# Fitting a minibinder to a DUF1232 protein

The surface this binder covers combines an N-terminal strand with neighbouring helices and loops, mixing hydrophobic side chains with charged ones. It belongs to a DUF1232 domain-containing protein from a Deltaproteobacteria bacterium.

Target sequence: MRVTFKLGDEDLSHLKRMMRSAAAKQKEPRKIVDAARALARSAREAKPPDYVLERITTIEDIVRMVEDTEWRLPASVRKRVCSALAYFAEPHDLIPDHIPVFGFLDDAIMIEIMAEGFQPEIQGYRDFCRYRNSSSRRLSSATQAPLLQQRLLAKRRQLRARIQARRQRARDGDGAGRHFKF

The 69-residue minibinder faces it mainly with helices 1 and 3.

Starting binder: MSEIDRIFTEMVRKIIRLKDSMAGEDTGEVDYEEVRELRDEIKELAKGNEDFEIAAEYSLAKAERILAR

In silico complex, binder last:
């Protein structure tokens, strides 16, 4: 499926209120992250459409980002991410078993809205993972471990500076409404 | 904007409204007439398009459970 659609400010405000309401109900970060991971696994097993699969990948990346001790997501960002993930940790026990618990369209939209709020962080983390994977292959010996750690620290600092610069530009350029391409 | 995009946009907006209407379950107040109307409208918008029917399936299943009470 390939569609383009736009949600106005009223629709977006409604969706953001739903995320906020879910965050008020579940506050334990470990439980939220575990539930989000389980939902992503269940959704992937349901063989979803591509637009959902892309958003499942985004949730999986966010879960990894929150738990990655080498990336060490700042505490304030981690709190905001976990609050946003609370929406996806809500129970779905009123739906027939043959219907996937991951609501394809509405959850994909909610993931897009959440991911937009953390896009600089998500992209920075993806870049960090790519760098770490490549560097770990090149610097795999025990004698090279200190050099690897030094390079990972430096790269994390570089990527965090890039995230801050992107956030400053995004604040200057915010617009109303939201276009979606699925 | 294509006609397919326009239909999908309208379906998405009604799904959002449906979720809101069903969220009143926590307050003990659900506008069942609104839930029924939105369910029917969403079904009609998705009719004949398998991708749209799949995309709406979760929301419609939840609405059917609430309306069955």
């Amino acid at each position: 499926m390939r569609v383009t659609f736009k949600l106005g400010d009223e629709d977006l405000s409604h969706l953001k209120r739903m995320m906020r309401s879910a965050a008020a109900k579940q506050k334990e970060p470990r439980k939220i992250v575990d539930a989000a991971r389980a939902l992503a696994r269940s959704a992937r097993e349901a063989k979803p459409p591509d637009y959902v699969l892309e958003r499942i990948t985004t949730i999986e990346d966010i879960v990894r980002m929150v738990e990655d001790t080498e990336w060490r997501l700042p505490a304030s960002v981690r709190k905001r991410v976990c609050s946003a993930l609370a929406y996806f940790a809500e129970p779905h026990d009123l739906i027939p078993d043959h219907i996937p618990v991951f609501g394809f369209l509405d959850d994909a939209i909610m993931i897009e809205i959440m991911a937009e709020g953390f896009q600089p962080e998500i992209q920075g983390y993806r870049d960090f993972c790519r760098y770490r994977n490549s560097s770990s292959r090149r610097l795999s010996s025990a004698t090279q471990a200190p050099l690897l750690q030094q390079r990972l620290l430096a790269k994390r600092r570089q990527l965090r500076a890039r995230i801050q610069a992107r956030r400053q530009r995004a604040r200057d350029g915010d617009g109303a409404g939201r276009h979606f391409k699925f | 904007m294509s006609e397919i995009d326009r239909i999908f946009t309208e379906m998405v907006r009604k799904i959002i409204r449906l979720k809101d209407s069903m969220a009143g379950e926590d307050t003990g107040e659900v506008d069942y007439e609104e839930v029924r109307e939105l369910r029917d409208e969403i079904k009609e918008l998705a009719k004949g398009n398998e991708d749209f029917e799949i995309a709406a399936e979760y929301s419609l299943a939840k609405a059917e459970r609430i309306l069955a009470r």

Nothing here is measured in a lab: every structure and outcome is computed. In each round, a script mutates the parent, the best design so far, and only a variant that outperforms it takes its place. Residues belong to the binder unless marked as the target's.

## 1. What do A55I and E57Q do on helix 3?

Prediction: The pair outperforms the start in silico and becomes the parent. A55 touches only target L105, whereas isoleucine reaches target M1, Y51, I109 and F182. Position 57 stays against target I99. Fuller hydrophobic packing is the likely gain, though neither mutation is tested alone.

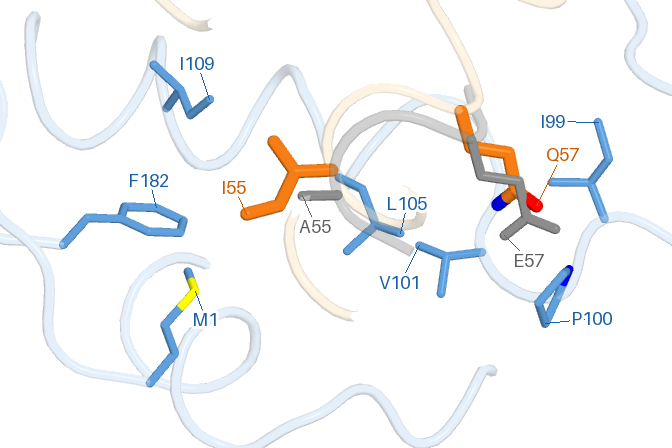
A55I and E57Q, with old side chains in gray, new ones in orange, and target residues including M1, I99, I109 and F182 in blue. Each close-up shows one of several predicted models, with close polar atoms joined by dashes; the text follows the consensus of the predictions, so the two can differ.

## 2. How do F8H, D51T and K62E fare?

Prediction: They underperform heavily, leaving no reliable pose. In the parent, F8 on helix 1 nestles among target V3, F5, I109 and F182, D51 hydrogen-bonds to target Y51, and K62 pairs with target D93. Histidine may be too polar for its patch, and glutamate may repel the aspartate.

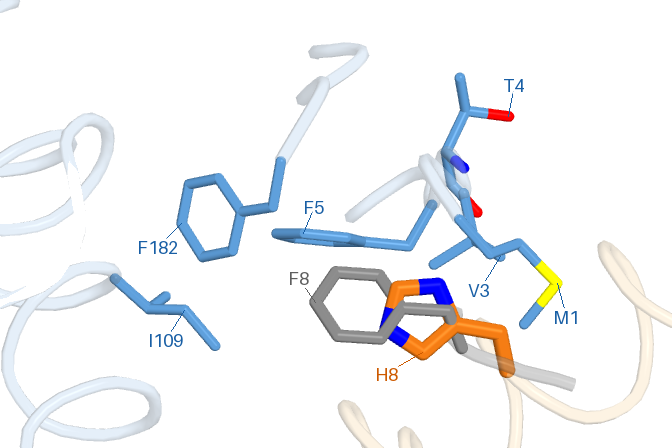
F8H beside target V3, F5, I109 and F182.

## 3. What about F8Y with D51W?

Prediction: This variant falls far below the parent and cannot be placed with confidence. Tyrosine adds a hydroxyl to F8's hydrophobic surroundings, while tryptophan adds bulk where D51 meets target M1 and Y51. Either could be responsible.

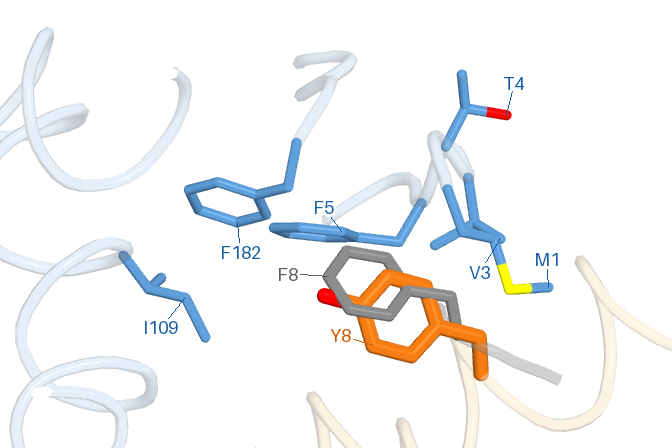
F8Y near target V3, F5, I109 and F182.

## 4. What follows from D51W, I55N and S59K?

Prediction: The trio underperforms by a wide margin, and its pose is uncertain. Asparagine makes I55's packing site polar, and the other mutations replace hydrogen-bond partners of target Y51 and D106, plausibly unsettling helix 3's fit.

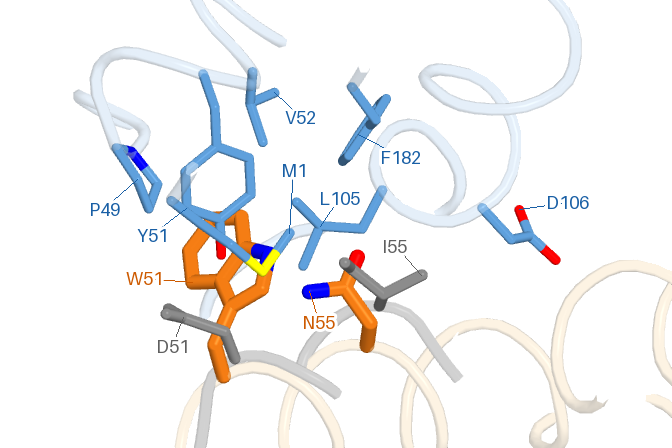
I55N and D51W laid onto the parent's pose, near target M1, Y51, L105 and F182.

## 5. How do K19G, D20E and Y58N compare?

Prediction: They do far worse in silico, with no dependable pose. The parent's K19 forms salt bridges with target D106 and D107, D20 forms one with target R17, and Y58 rests on target I95, G103 and D106. Glycine removes the lysine's charge and may also loosen helix 1.

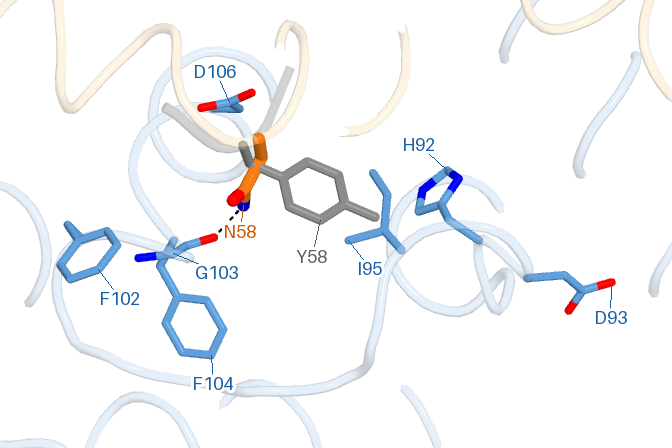
Y58N near target D93, I95, G103 and D106.

## 6. What happens with I4K, I54L and Y58G?

Prediction: The variant outperforms the parent, and all three mutations carry forward. K4 gives helix 1 a new contact with target V3, and L54 keeps isoleucine's contact with target L105. G58 gives up most of tyrosine's packing and its hydrogen bond to the target D93 backbone. The ring appears dispensable, but the contacts do not clearly explain the gain.

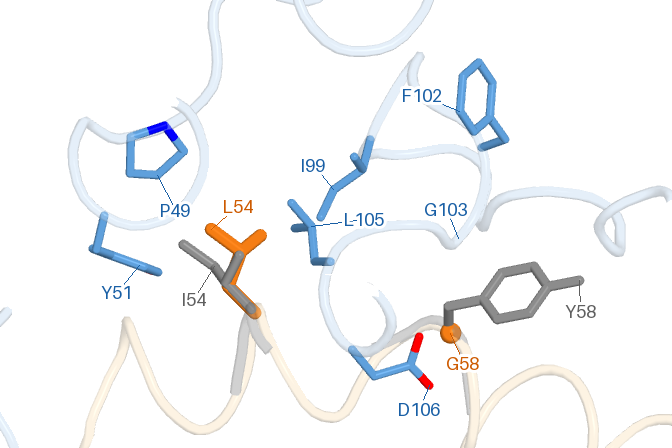
Y58G and I54L near target F102, G103, L105 and D106.

## 7. Where do R17L, D26F and I55V lead?

Prediction: Together they underperform sharply. Position 17 still touches target H14, while loop position 26 trades a salt bridge with target K25 for contact with target P91. Valine meets target L105 and I109 but misses target M1 and F182, suggesting that isoleucine's extra carbon matters.

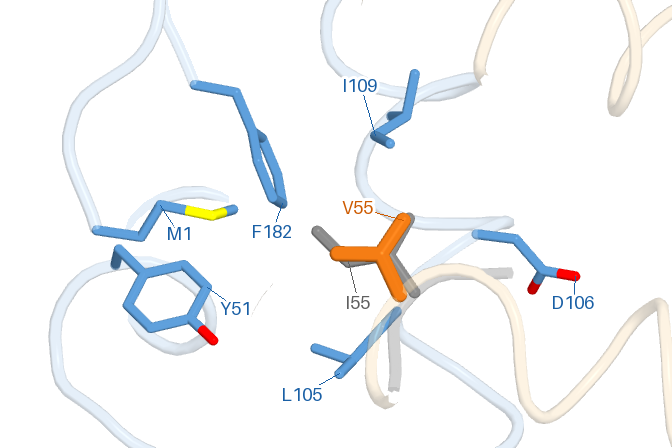
I55V among target M1, L105, I109 and F182.

## 8. What do D5Y and D51F change?

Prediction: Computed performance drops steeply, and no trustworthy pose emerges. In the parent, D5 on helix 1 hydrogen-bonds to the backbone and side chain of target T4, and D51 lies against target M1. An aromatic ring probably cannot reproduce D5's short polar links.

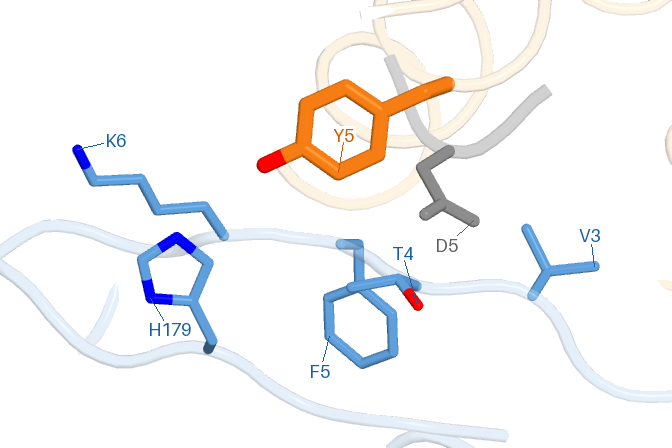
D5Y beside target V3, T4, F5 and K6.

## 9. How do A23L, E25D and K47A play out?

Prediction: This set outperforms the parent and replaces it. Unlike alanine, L23 on helix 1 reaches target M18, a good hydrophobic match. In the loops, D25 only grazes target R17 and A47 makes no lasting contact. D20 and G24 gain backbone hydrogen bonds to target R17, while D26 loses its salt bridge. A snugger helix end may explain the gain.

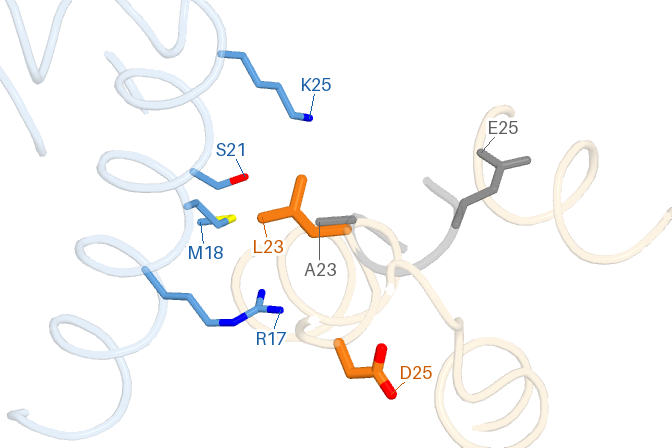
A23L and E25D near target R17, M18, S21 and K25.

## 10. What comes of D51N and I55D?

Prediction: The pair greatly underperforms the parent. N51 lets go of target M1, and the binder shifts. D55 hydrogen-bonds to target Y51 but leaves target M1, I109 and F182, probably because a charge is costly to bury there.

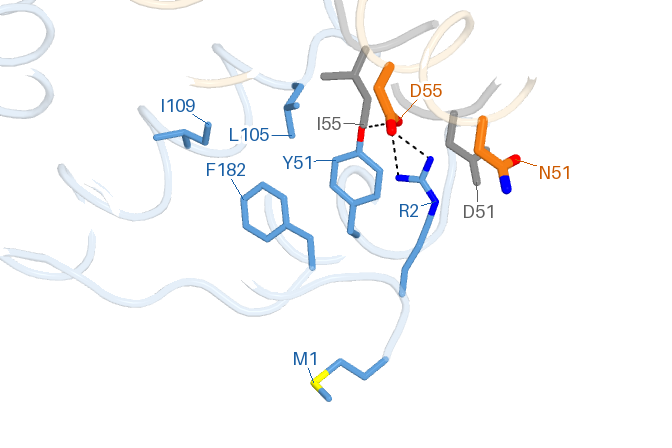
I55D and D51N near target M1, Y51, I109 and F182.

## 11. What is the effect of K4V, F8Y and L54Y?

Prediction: The result is a large loss in silico. V4 nearly loses target V3, and Y8 stays on the strand but loses target I109. Y54 adds target V101 and L105 to its contact with target F102. Both F8Y variants fare poorly, hinting that the hydroxyl is unwelcome.

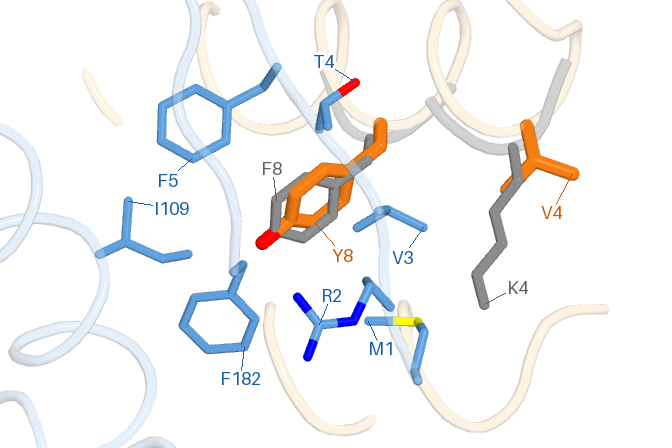
F8Y and K4V near target V3, F5, I109 and F182.

## 12. How does the design respond to K4R, L23Q and L54G?

Prediction: It roughly ties with the parent, which stays. R4 still touches target V3, and Q23 target M18, while G54 gives up target F102. I55 adds a contact with target D106. The mutated positions seem tolerant, although opposing effects could cancel.

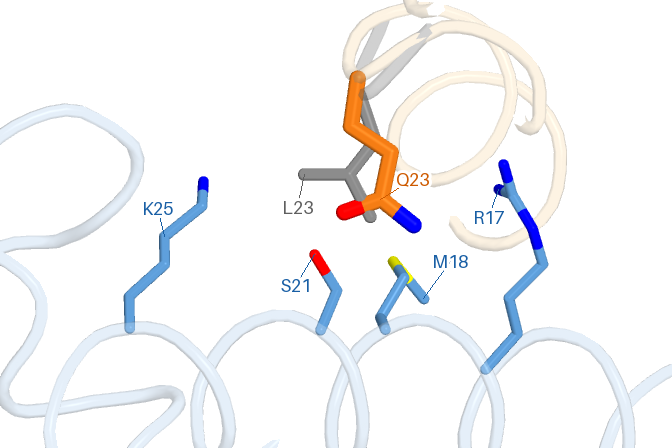
L23Q beside target R17, M18 and S21.

## 13. What do K19M, L23F and R65A bring?

Prediction: They underperform the parent. M19 keeps target M18 but loses lysine's salt bridges and its hydrogen bond to target Y87. F23 moves from target M18 to target H92, and A65 drops helix 3's salt bridge with target D93. Lost charge pairing is a plausible cause, even though K62 now pairs with target D106.

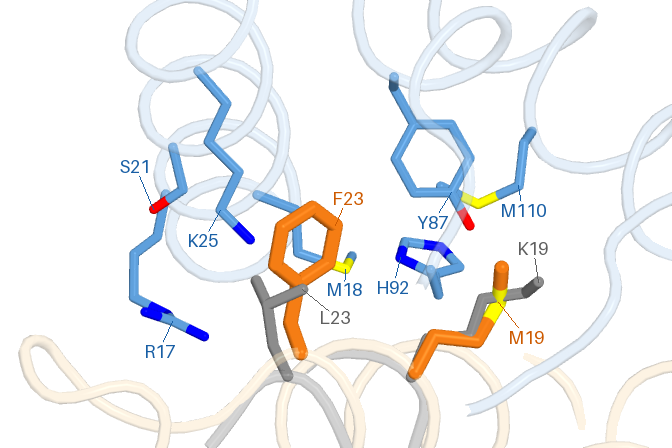
K19M and L23F near target M18, Y87 and H92.

## 14. How about D20L and R65W?

Prediction: This combination underperforms severely. L20 still lies against target H14 and M18 but loses aspartate's polar bonds to target H14 and R17. W65 swaps its salt bridge for packing with target L94, P96 and I99. The binder shifts and D5's hydrogen bonds break, suggesting that hydrophobic contact is a poor substitute here.

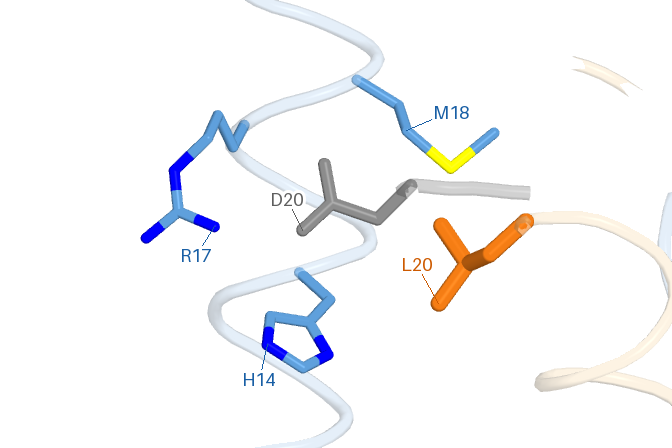
D20L beside target H14, R17 and M18.

## 15. Where do T9F and D25W leave the design?

Prediction: It lands far behind the parent. F9 on helix 1 still touches target F5 and K6, but lacks the hydroxyl that bonds to the latter's backbone. W25 finds no steady partner. D5's bonds to target T4 also vanish, so the fit along the strand may be disturbed.

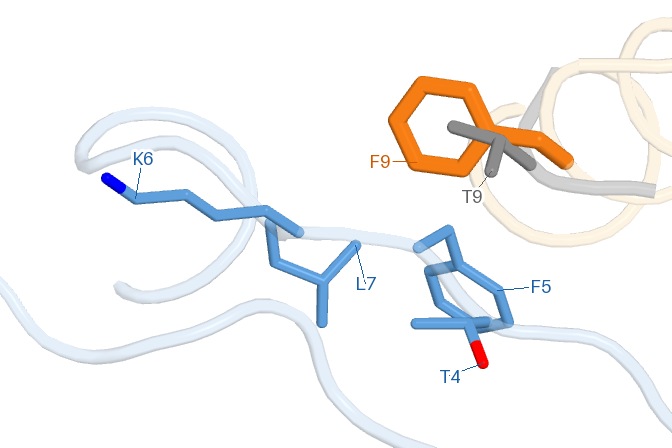
T9F along target T4, F5, K6 and L7.

## 16. What happens when K19F joins I55N?

Prediction: The variant underperforms by a long way. F19 touches target M18 and D106 without lysine's charge pairing. N55 leaves isoleucine's hydrophobic partners and bonds to target Y51, as D55 does in round 10. The pose moves, and both mutations may contribute.

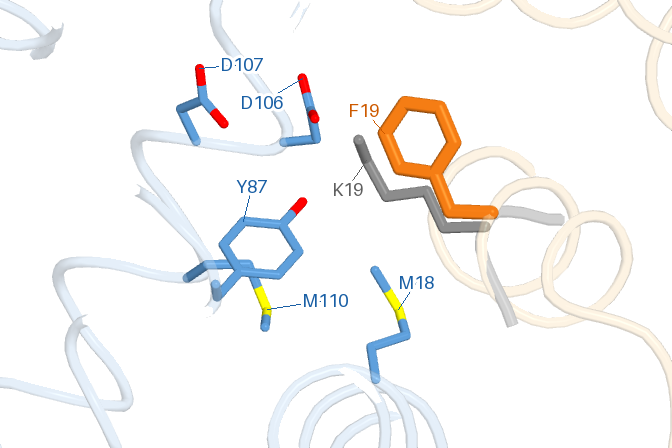
K19F among target M18, Y87, D106 and D107.

## 17. What results from D5T, R13G and D20E?

Prediction: They strongly underperform in silico. T5 loses the hydrogen bonds to target T4, and G13 loses helix 1's salt bridge to target D11. E20 keeps its side-chain bonds to target H14 and R17, though not the backbone bond, so the other two mutations look more suspect.

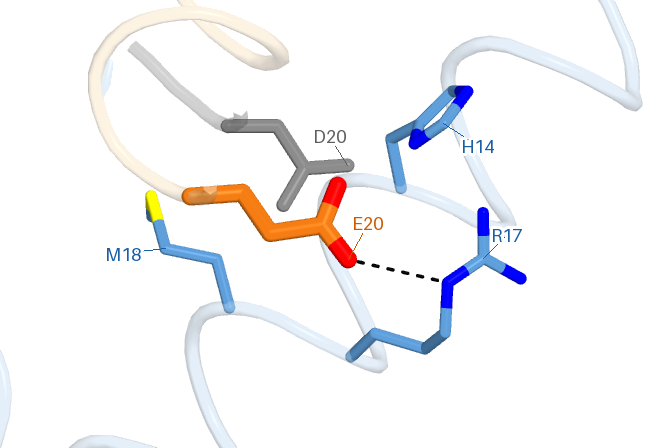
D20E beside target H14, R17 and M18.

## The resulting design

The best design comes from round 9 and far outperforms the start in silico, with a confidently predicted interface. It carries I4K, A23L, E25D, K47A, I54L, A55I, E57Q and Y58G.

Final binder: MSEKDRIFTEMVRKIIRLKDSMLGDDTGEVDYEEVRELRDEIKELAAGNEDFELIAQGSLAKAERILAR

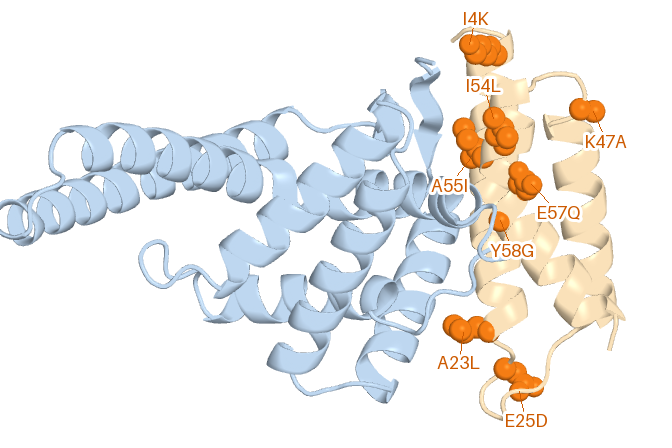
The whole final complex, with the target in pale blue, the binder in pale orange and side chains that differ from the start as orange spheres.

## What this target wants

Every round combines mutations, so the role of each position is an inference. The predictions favor a hydrophobic centre, with phenylalanine at 8 and isoleucine at 55 together covering target M1, V3, F5, I109 and F182. V12 and I16, never varied, extend that packing.

Around this centre, they favor matched polar groups on helix 1. D5 and T9 hydrogen-bond to the target strand, positive R13 meets target D11, K19 pairs with target D106 and D107, and acidic D20 engages target H14 and R17. On helix 3, S59 and R65 add links to target D106 and D93.

There appears to be more freedom at 23, where leucine or glutamine reaches target M18, and at 54 and 58, which tolerate glycine. The predictions argue against polar or shorter side chains at 55, more polar rings at 8, and hydrophobic replacements for helix 1's hydrogen bonds and salt bridges. They also favor keeping D51, since every variant that replaces it underperforms.